Q: What chemical problem does this site on a phytocyanin domain-containing protein from Liliopsida pose?

A: A nanobody must fit a surface made mostly of loops, where aromatic and aliphatic side chains mingle with acidic groups and exposed backbone. Computation, not measurement, supplies every structure here and every verdict on whether binding rises, falls or holds.

Q: The target sequence is: MKKLILVVIWGTFLTGGQQRSAAVEHIVGNSTWTIPASNSYYNDWARNTTFLVGDDLVFKFETGFYDMIQVSREEYEGCRYENPYRSFVIGPAKITFREEGTFYYLCSFGNYCSLGMNFYVYVQA

The starting binder is: EVQLVESGGGVVQPGGSLRLSCVASRIIFSLSIFAWYRQTPGNQRDWLATITSDGSTIYADSVKGRFTVSRDNAKNTVYLQMNSLRPEDTALYYCRDIYSEYWGQGTLVTVSS

Predicted structure:
């Protein structure tokens, strides 16, 4: 019998500490929305952040130099944006999570998505 | 420090055309990203168009199909070709690059009959 049991230690989660607090405002990447030094920068940030319905996502950029496009998973995987769910060209941009799910974001300028201006988030209820 | 100088504004009739220029100094021009903006008195600046270092262009819906941004790396100059001008295009026009910390004087475009 092969079972890898990942035991989640109670002390490593904030389970039951707070039922619900005020909505959190998340600054994407904890800094300016820009071409990152590594392709994984924004996804590493996202994987180390908890996102709940009602939270905000803030993209700090100057209008005219970047955008933010919400796309499907398939478009995200190819850095394509022909049928976006949302497009934000005015910075800074702010969105509120209204439902749980997985949401995919990228910049449409030049080759910036391929250079790491992309990430996805899991949003919990 | 980056220095950008806008020029080419003037008075034109509705339906007319103008070409604005933005001459840049003290930057590596071929690596920079440039954007055009306009402003009417008492209002915030509106973004119009962007040209990236690889030559890709992005336009605001209000000017798409009428305005064209281009660049000439040899002359350190960005252009805004404005066609089919309308009275609502009357404004001060500004350019900036991604590293610029301040706005230039702008160039005035007046569209009137």
């Amino acid at each position: 019998m092969k079972k890898l049991i990942l035991v989640v230690i109670w002390g490593t989660f904030l389970t039951g500490g707070q039922q619900r607090s005020a909505a959190v405002e998340h600054i994407v990447g904890n800094s300016t929305w820009t071409i990152p030094a590594s392709n994984s920068y924004y996804n590493d940030w996202a994987r180390n952040t908890t996102f709940l319905v009602g939270d905000d996502l803030v993209f700090k950029f100057e209008t005219g130099f970047y955008d933010m496009i919400q796309v499907s998973r398939e478009e995200y995987e190819g850095c394509r944006y022909e049928n976006p769910y949302r497009s934000f060209v005015i910075g800074p941009a702010k969105i509120t999570f209204r439902e749980e799910g997985t949401f995919y974001y990228l910049c449409s300028f030049g080759n910036y998505c391929s250079l790491g201006m992309n990430f996805y988030v899991y949003v919990q209820a | 420090e980056v220095q950008l100088v806008e020029s080419g504004g003037g008075v034109v009739q509705p339906g007319g055309s103008l070409r604005l220029s933005c001459v840049a100094s003290r930057i590596i021009f071929s690596l920079s990203i440039f954007a055009w903006y306009r402003q009417t008195p008492g209002n915030q600046r509106d973004w119009l168009a962007t040209i990236t270092s690889d030559g890709s262009t992005i336009y605001a819906d209000s000017v798409k199909g009428r305005f064209t941004v281009s660049r000439d790396n040899a002359k350190n100059t960005v252009y805004l070709q404005m066609n089919s001008l309308r009275p609502e295009d009357t404004a001060l026009y500004y350019c900036r690059d991604i590293y610029s910390e301040y706005w230039g004087q702008g160039t005035l475009v007046t569209v009137s009959s």

Numbering is sequential along each chain, not by an antibody scheme. Trial 1 makes I33E and T52S in the binder. What do the old residues touch?

A: I33 in CDR1 rests against target F65 and Y112, and T52 in CDR2 against target F109. The pair is predicted to be harmful, leaving no reliable pose. A charge among aromatic rings may be costly, but neither mutation is tested alone.

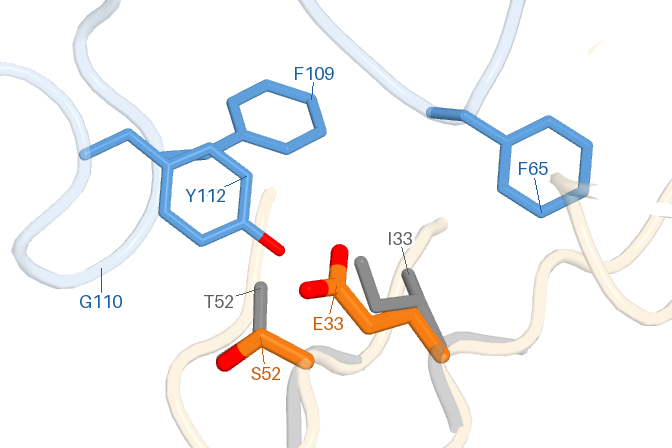
I33E and T52S on the earlier pose by target F65, F109, G110 and Y112, with old side chains gray, new ones orange and the target blue. The close-ups each come from a single predicted structure, whose polar contacts are dashed; some don't hold up in repeat predictions, and the text doesn't count them.

Q: Trial 2 is A35S.

A: This CDR1 alanine lies against target G64 and F65. Serine is predicted to be deleterious, and the binding mode becomes uncertain. The snug spot probably offers a hydroxyl no partner.

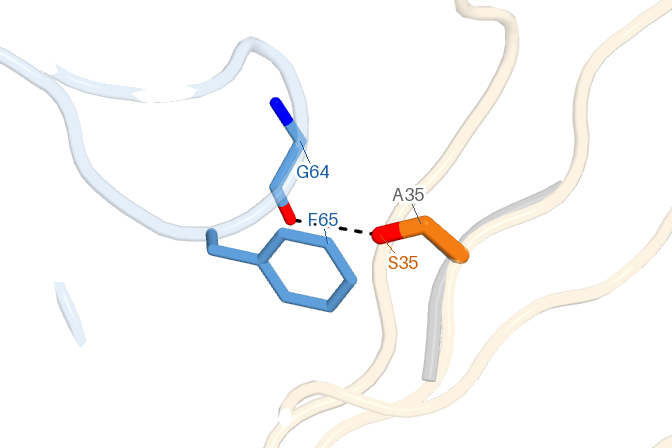
A35S beside target G64 and F65.

Q: What about L31I with S56R in trial 3?

A: L31 in CDR1 has no lasting contact, and S56 in CDR2 grazes target G110. Together they are predicted to be beneficial, and both enter the parent sequence, the baseline for later comparisons. I31 stays uninvolved, while R56 hydrogen-bonds to target S108. Binder I33, W47 and I58 gain contacts with target F109, I90 and V89, respectively. Arginine's reach plausibly explains the gain, though it is not isolated.

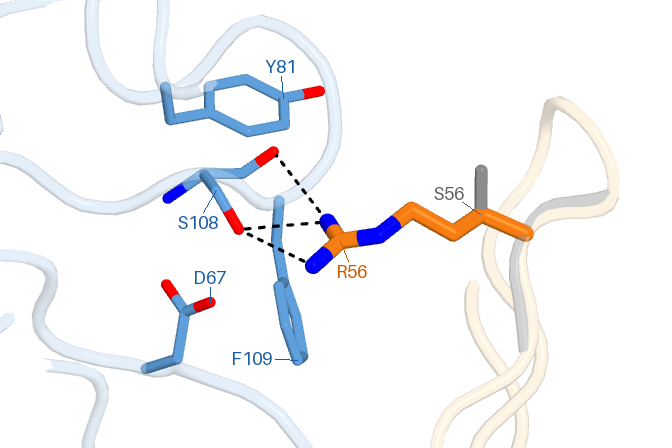
S56R on the new pose, near target D67, Y81, S108 and F109.

Q: Trial 4 combines T50V and I98G.

A: T50 in CDR2 touches target G64 and hydrogen-bonds to its backbone; I98 in CDR3 leans on target F65 and Y112. The combination is predicted to be very harmful, with no dependable pose. Valine lacks the hydroxyl and glycine lacks a side chain, so either loss could be responsible.

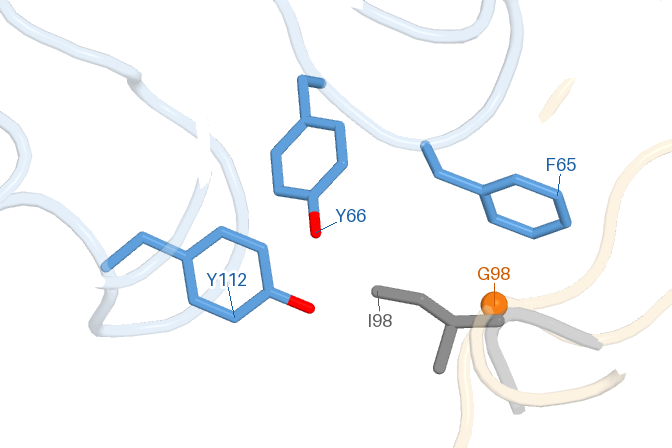
I98G on the earlier pose, near target F65, Y66 and Y112.

Q: And R56Y in trial 5?

A: R56 supplies the hydrogen bond to target S108. Tyrosine is predicted to be strongly deleterious, and no convincing pose emerges. A rigid, neutral ring probably cannot replace arginine's flexible, charged donor.

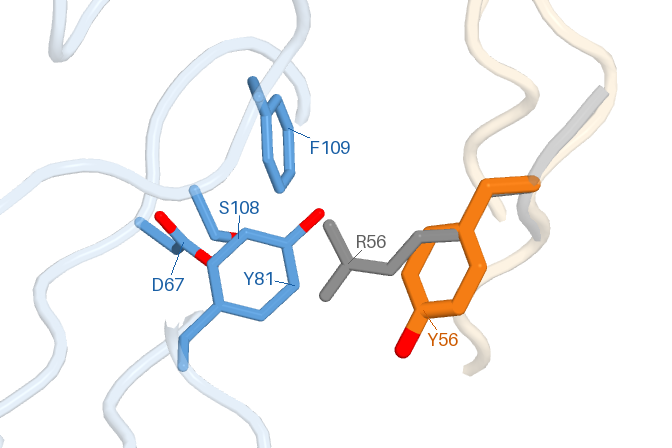
R56Y on the earlier pose, near target D67, Y81, S108 and F109.

Q: Trial 6 pairs T52V with I98R.

A: T52 only brushes target F109, while I98 sits on target F65 and Y112. These mutations are predicted to be helpful, and both are kept. V52 settles against F109; R98 retains isoleucine's partners and adds packing and a hydrogen bond with target Y66. Binder Y37 also reaches target F65, and R56 target Y81. Better nonpolar fit, the new bond, or both may contribute.

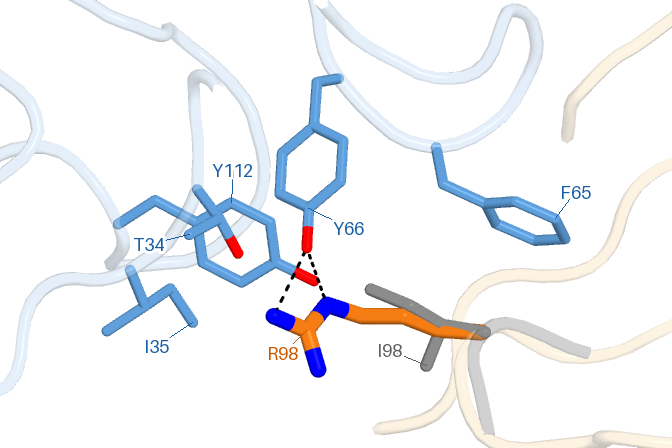
I98R among target T34, I35, F65, Y66 and Y112.

Q: How does F34Y fare in trial 7?

A: F34 in CDR1 scarcely meets target F65. The mutation is predicted to be neutral and is not kept. Y34 has no stable contact, and binder R56 loses target Y81. Position 34 seems peripheral to the interface.

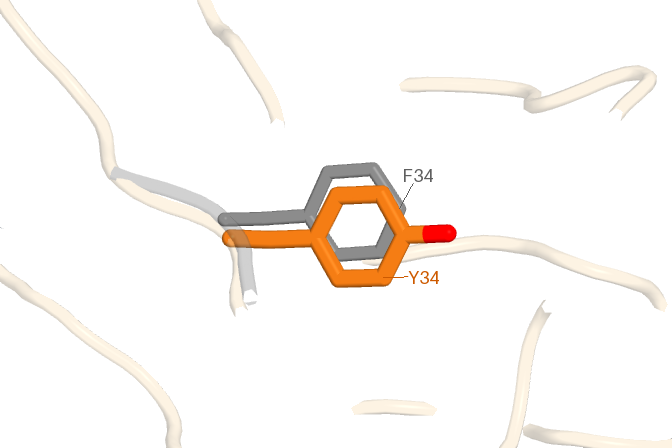
F34Y, with no target residue close enough to draw.

Q: Trial 8 is R96W.

A: R96 in CDR3 forms a salt bridge with target E62 and lies against target F65. Tryptophan is predicted to be severely harmful, with no trustworthy pose. Its bulk apparently cannot make up for the lost charge pair.

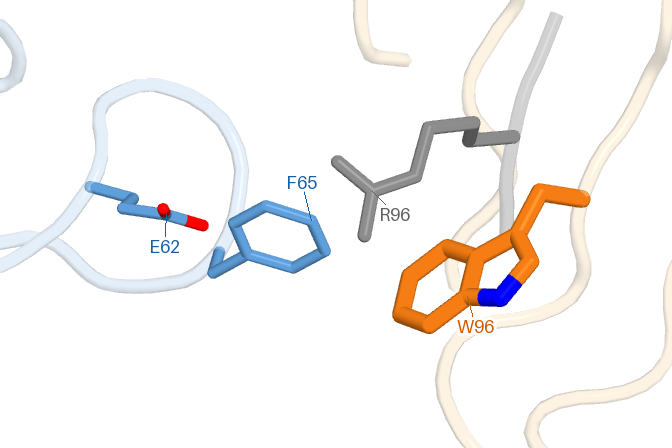
R96W beside target E62 and F65.

Q: What about R96E in trial 9?

A: Glutamate replaces the same partner of target E62 and F65. It is predicted to be highly deleterious, leaving the pose unresolved. Attraction to E62 would presumably turn into repulsion.

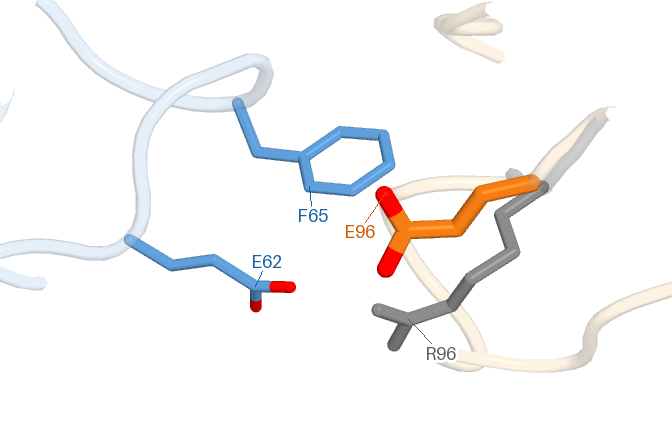
R96E on the earlier pose, beside target E62 and F65.

Q: And R96N in trial 10?

A: A short, neutral amide now replaces that salt-bridging arginine. This too is predicted to be very harmful, without a credible pose. With aromatic, acidic and neutral replacements all faring badly, the position likely needs a long, positive side chain.

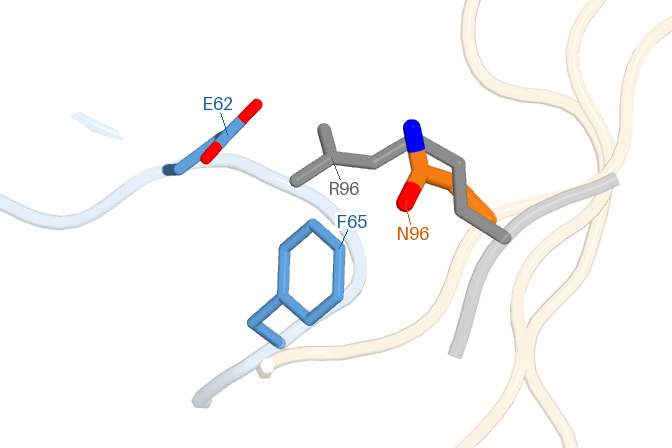
R96N beside target E62 and F65.

Q: Trial 11 makes Y99P.

A: Y99 in CDR3 has no persistent target contact. Proline is predicted to be beneficial and joins the parent sequence. It nestles against target E62, F65 and Y66, and binder A35 gains contact with target G64, although R98 loses its bond to Y66 and its contact with target Y112. Proline may hold the loop in a shape that fits more closely.

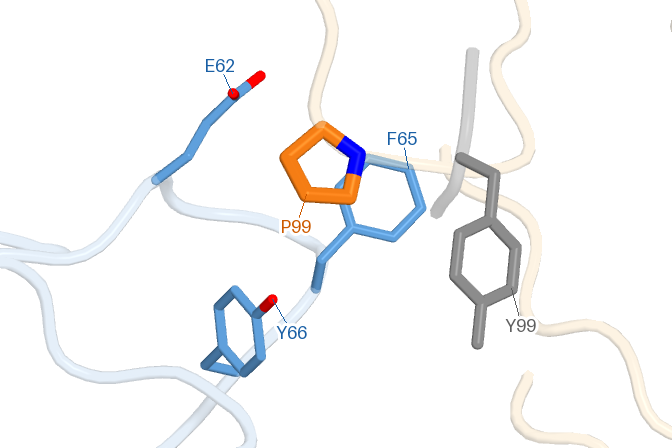
Y99P on the new pose, against target E62, F65 and Y66.

Q: Trial 12 combines R56S and P99Y.

A: R56 bonds to target S108, including its backbone, and P99 touches target E62, F65 and Y66. Restoring the starting residues is predicted to be harmful. S56 only skims target G110, and Y99 disengages. Binder R98 recovers its bond to Y66 and packing on F65, but I33, Y37 and I58 each give up a contact. Losses in both loops probably outweigh that recovery.

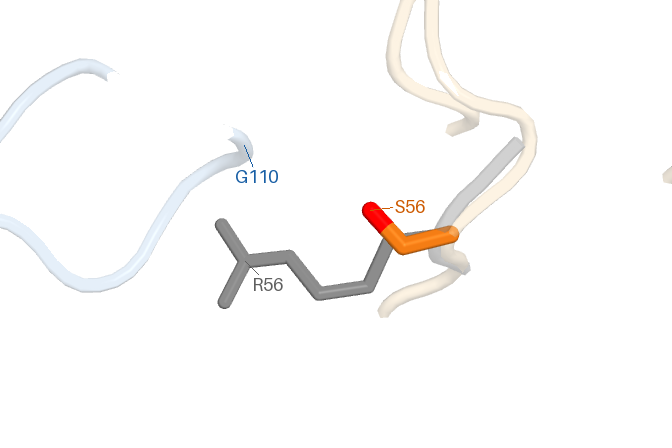
R56S on the new pose, near target G110.

Q: What do V52T and R98H do in trial 13?

A: V52 rests on target F109, while R98 now only grazes target F65. The pair is predicted to be strongly deleterious. H98 touches F65 and target Y66, and hydrogen-bonds to Y66 and target Y112. However, T52 hardly reaches F109, binder A35 loses target G64, and P99 loses target E62 and F65. The new bonds may come at the expense of packing, though neither mutation can be blamed alone.

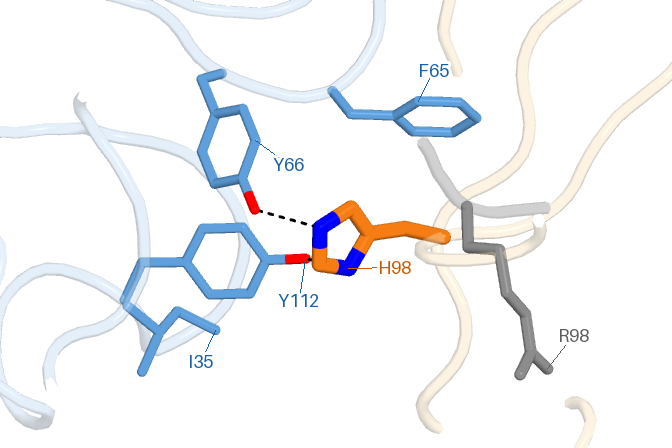
R98H among target I35, F65, Y66 and Y112.

Q: Trial 14 is I58E with R98T.

A: I58 in CDR2 lies across target V89 and F109; R98 lightly touches target F65. Together they are predicted to be very harmful, and no reliable pose remains. A carboxylate on that nonpolar patch is a plausible cause, but threonine may contribute.

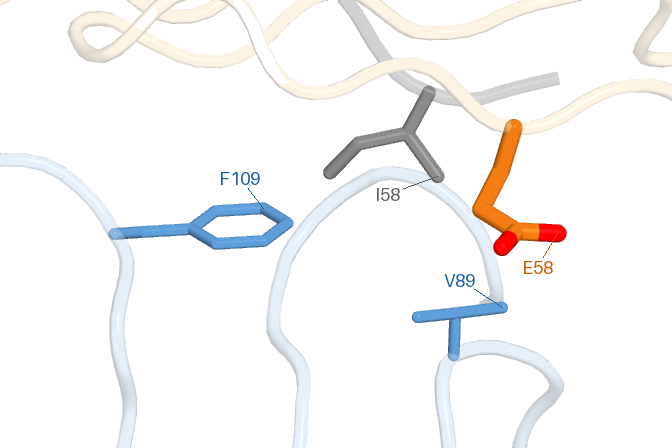
I58E beside target V89 and F109.

Q: What about S100K in trial 15?

A: S100 in CDR3 just brushes target E62. Lysine is predicted to be deleterious. It also merely brushes E62, forming no salt bridge, and the contacts do not explain the decline.

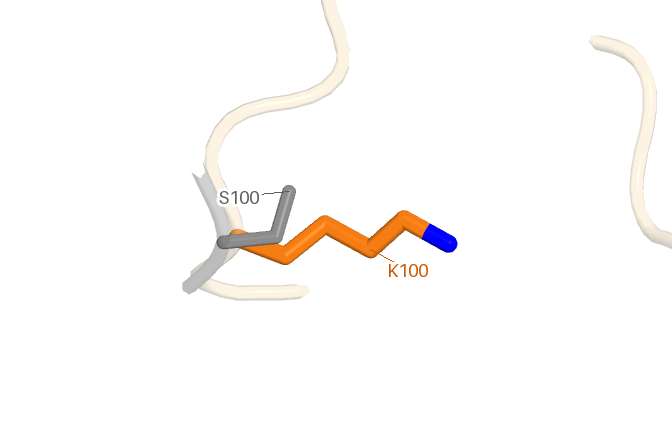
S100K, with no target residue close enough to draw.

Q: Trial 16 pairs R56S with R98A.

A: R56 bonds to target S108, and R98 makes glancing contact with target F65. Replacing both is predicted to be severely harmful, with no well-defined pose. Losing the S108 bonds probably matters, and R98 may do more than its light contact suggests.

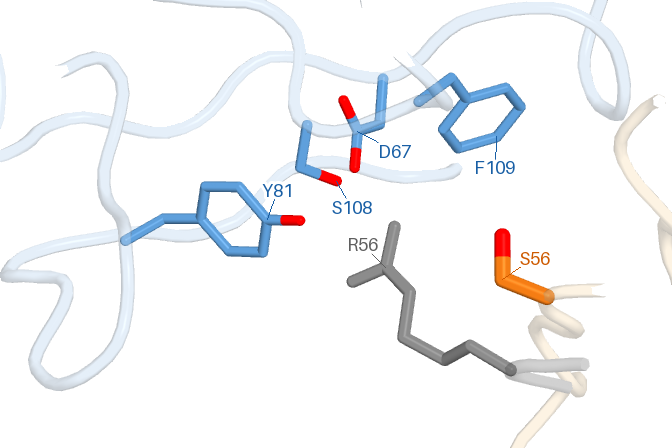
R56S near target D67, Y81, S108 and F109.

Q: And I58F in trial 17?

A: I58 covers target V89 and F109. Phenylalanine is predicted to be helpful and is kept. It has the same partners, while binder P99 loses contact with target E62. The broader ring probably covers the nonpolar patch more fully.

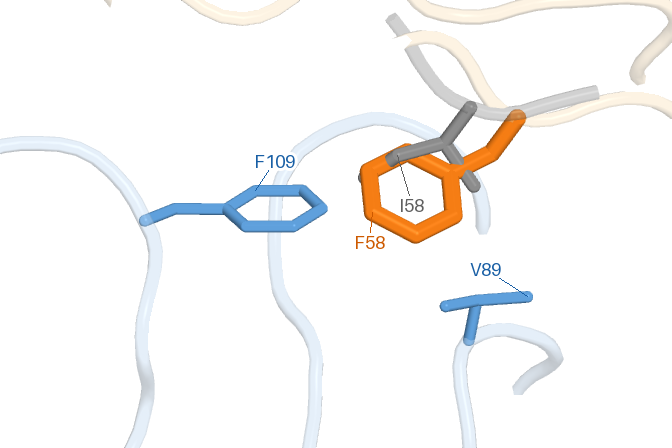
I58F against target V89 and F109.

Q: Which design is best overall?

A: The one from trial 17, carrying L31I, T52V, S56R, I58F, I98R and Y99P. It is predicted to bind far better than the start, with a confidently modelled interface.

Its sequence is: EVQLVESGGGVVQPGGSLRLSCVASRIIFSISIFAWYRQTPGNQRDWLATIVSDGRTFYADSVKGRFTVSRDNAKNTVYLQMNSLRPEDTALYYCRDRPSEYWGQGTLVTVSS

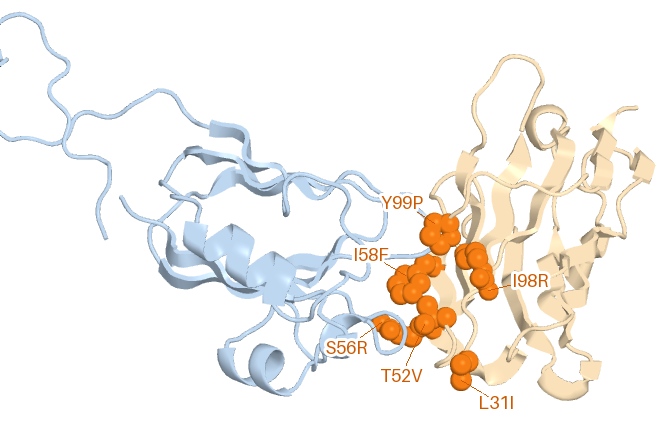
The final complex, with the target pale blue, the binder pale orange and side chains that differ from the start as orange spheres.

Q: What does this target want from a binder?

A: The predictions favor arginine at binder position 96 for target E62 and at 56 for target S108. They favor nonpolar cover for the target's rings: I33 on F65, F109 and Y112, V52 on F109, F58 on V89 and F109, and P99 on F65 and Y66. Around target T63 and G64, the modelled interface uses a small A35, packing from W47, and backbone hydrogen bonds from Y37 and T50. Arginine appears to suit position 98, although that position, like 33, 50 and 52, only changes alongside another.

The predictions discourage replacing R96, and placing tyrosine at 56, serine at 35 or lysine at 100. With less certainty, they also argue against acidic side chains at 33 and 58, which face the target's nonpolar patches.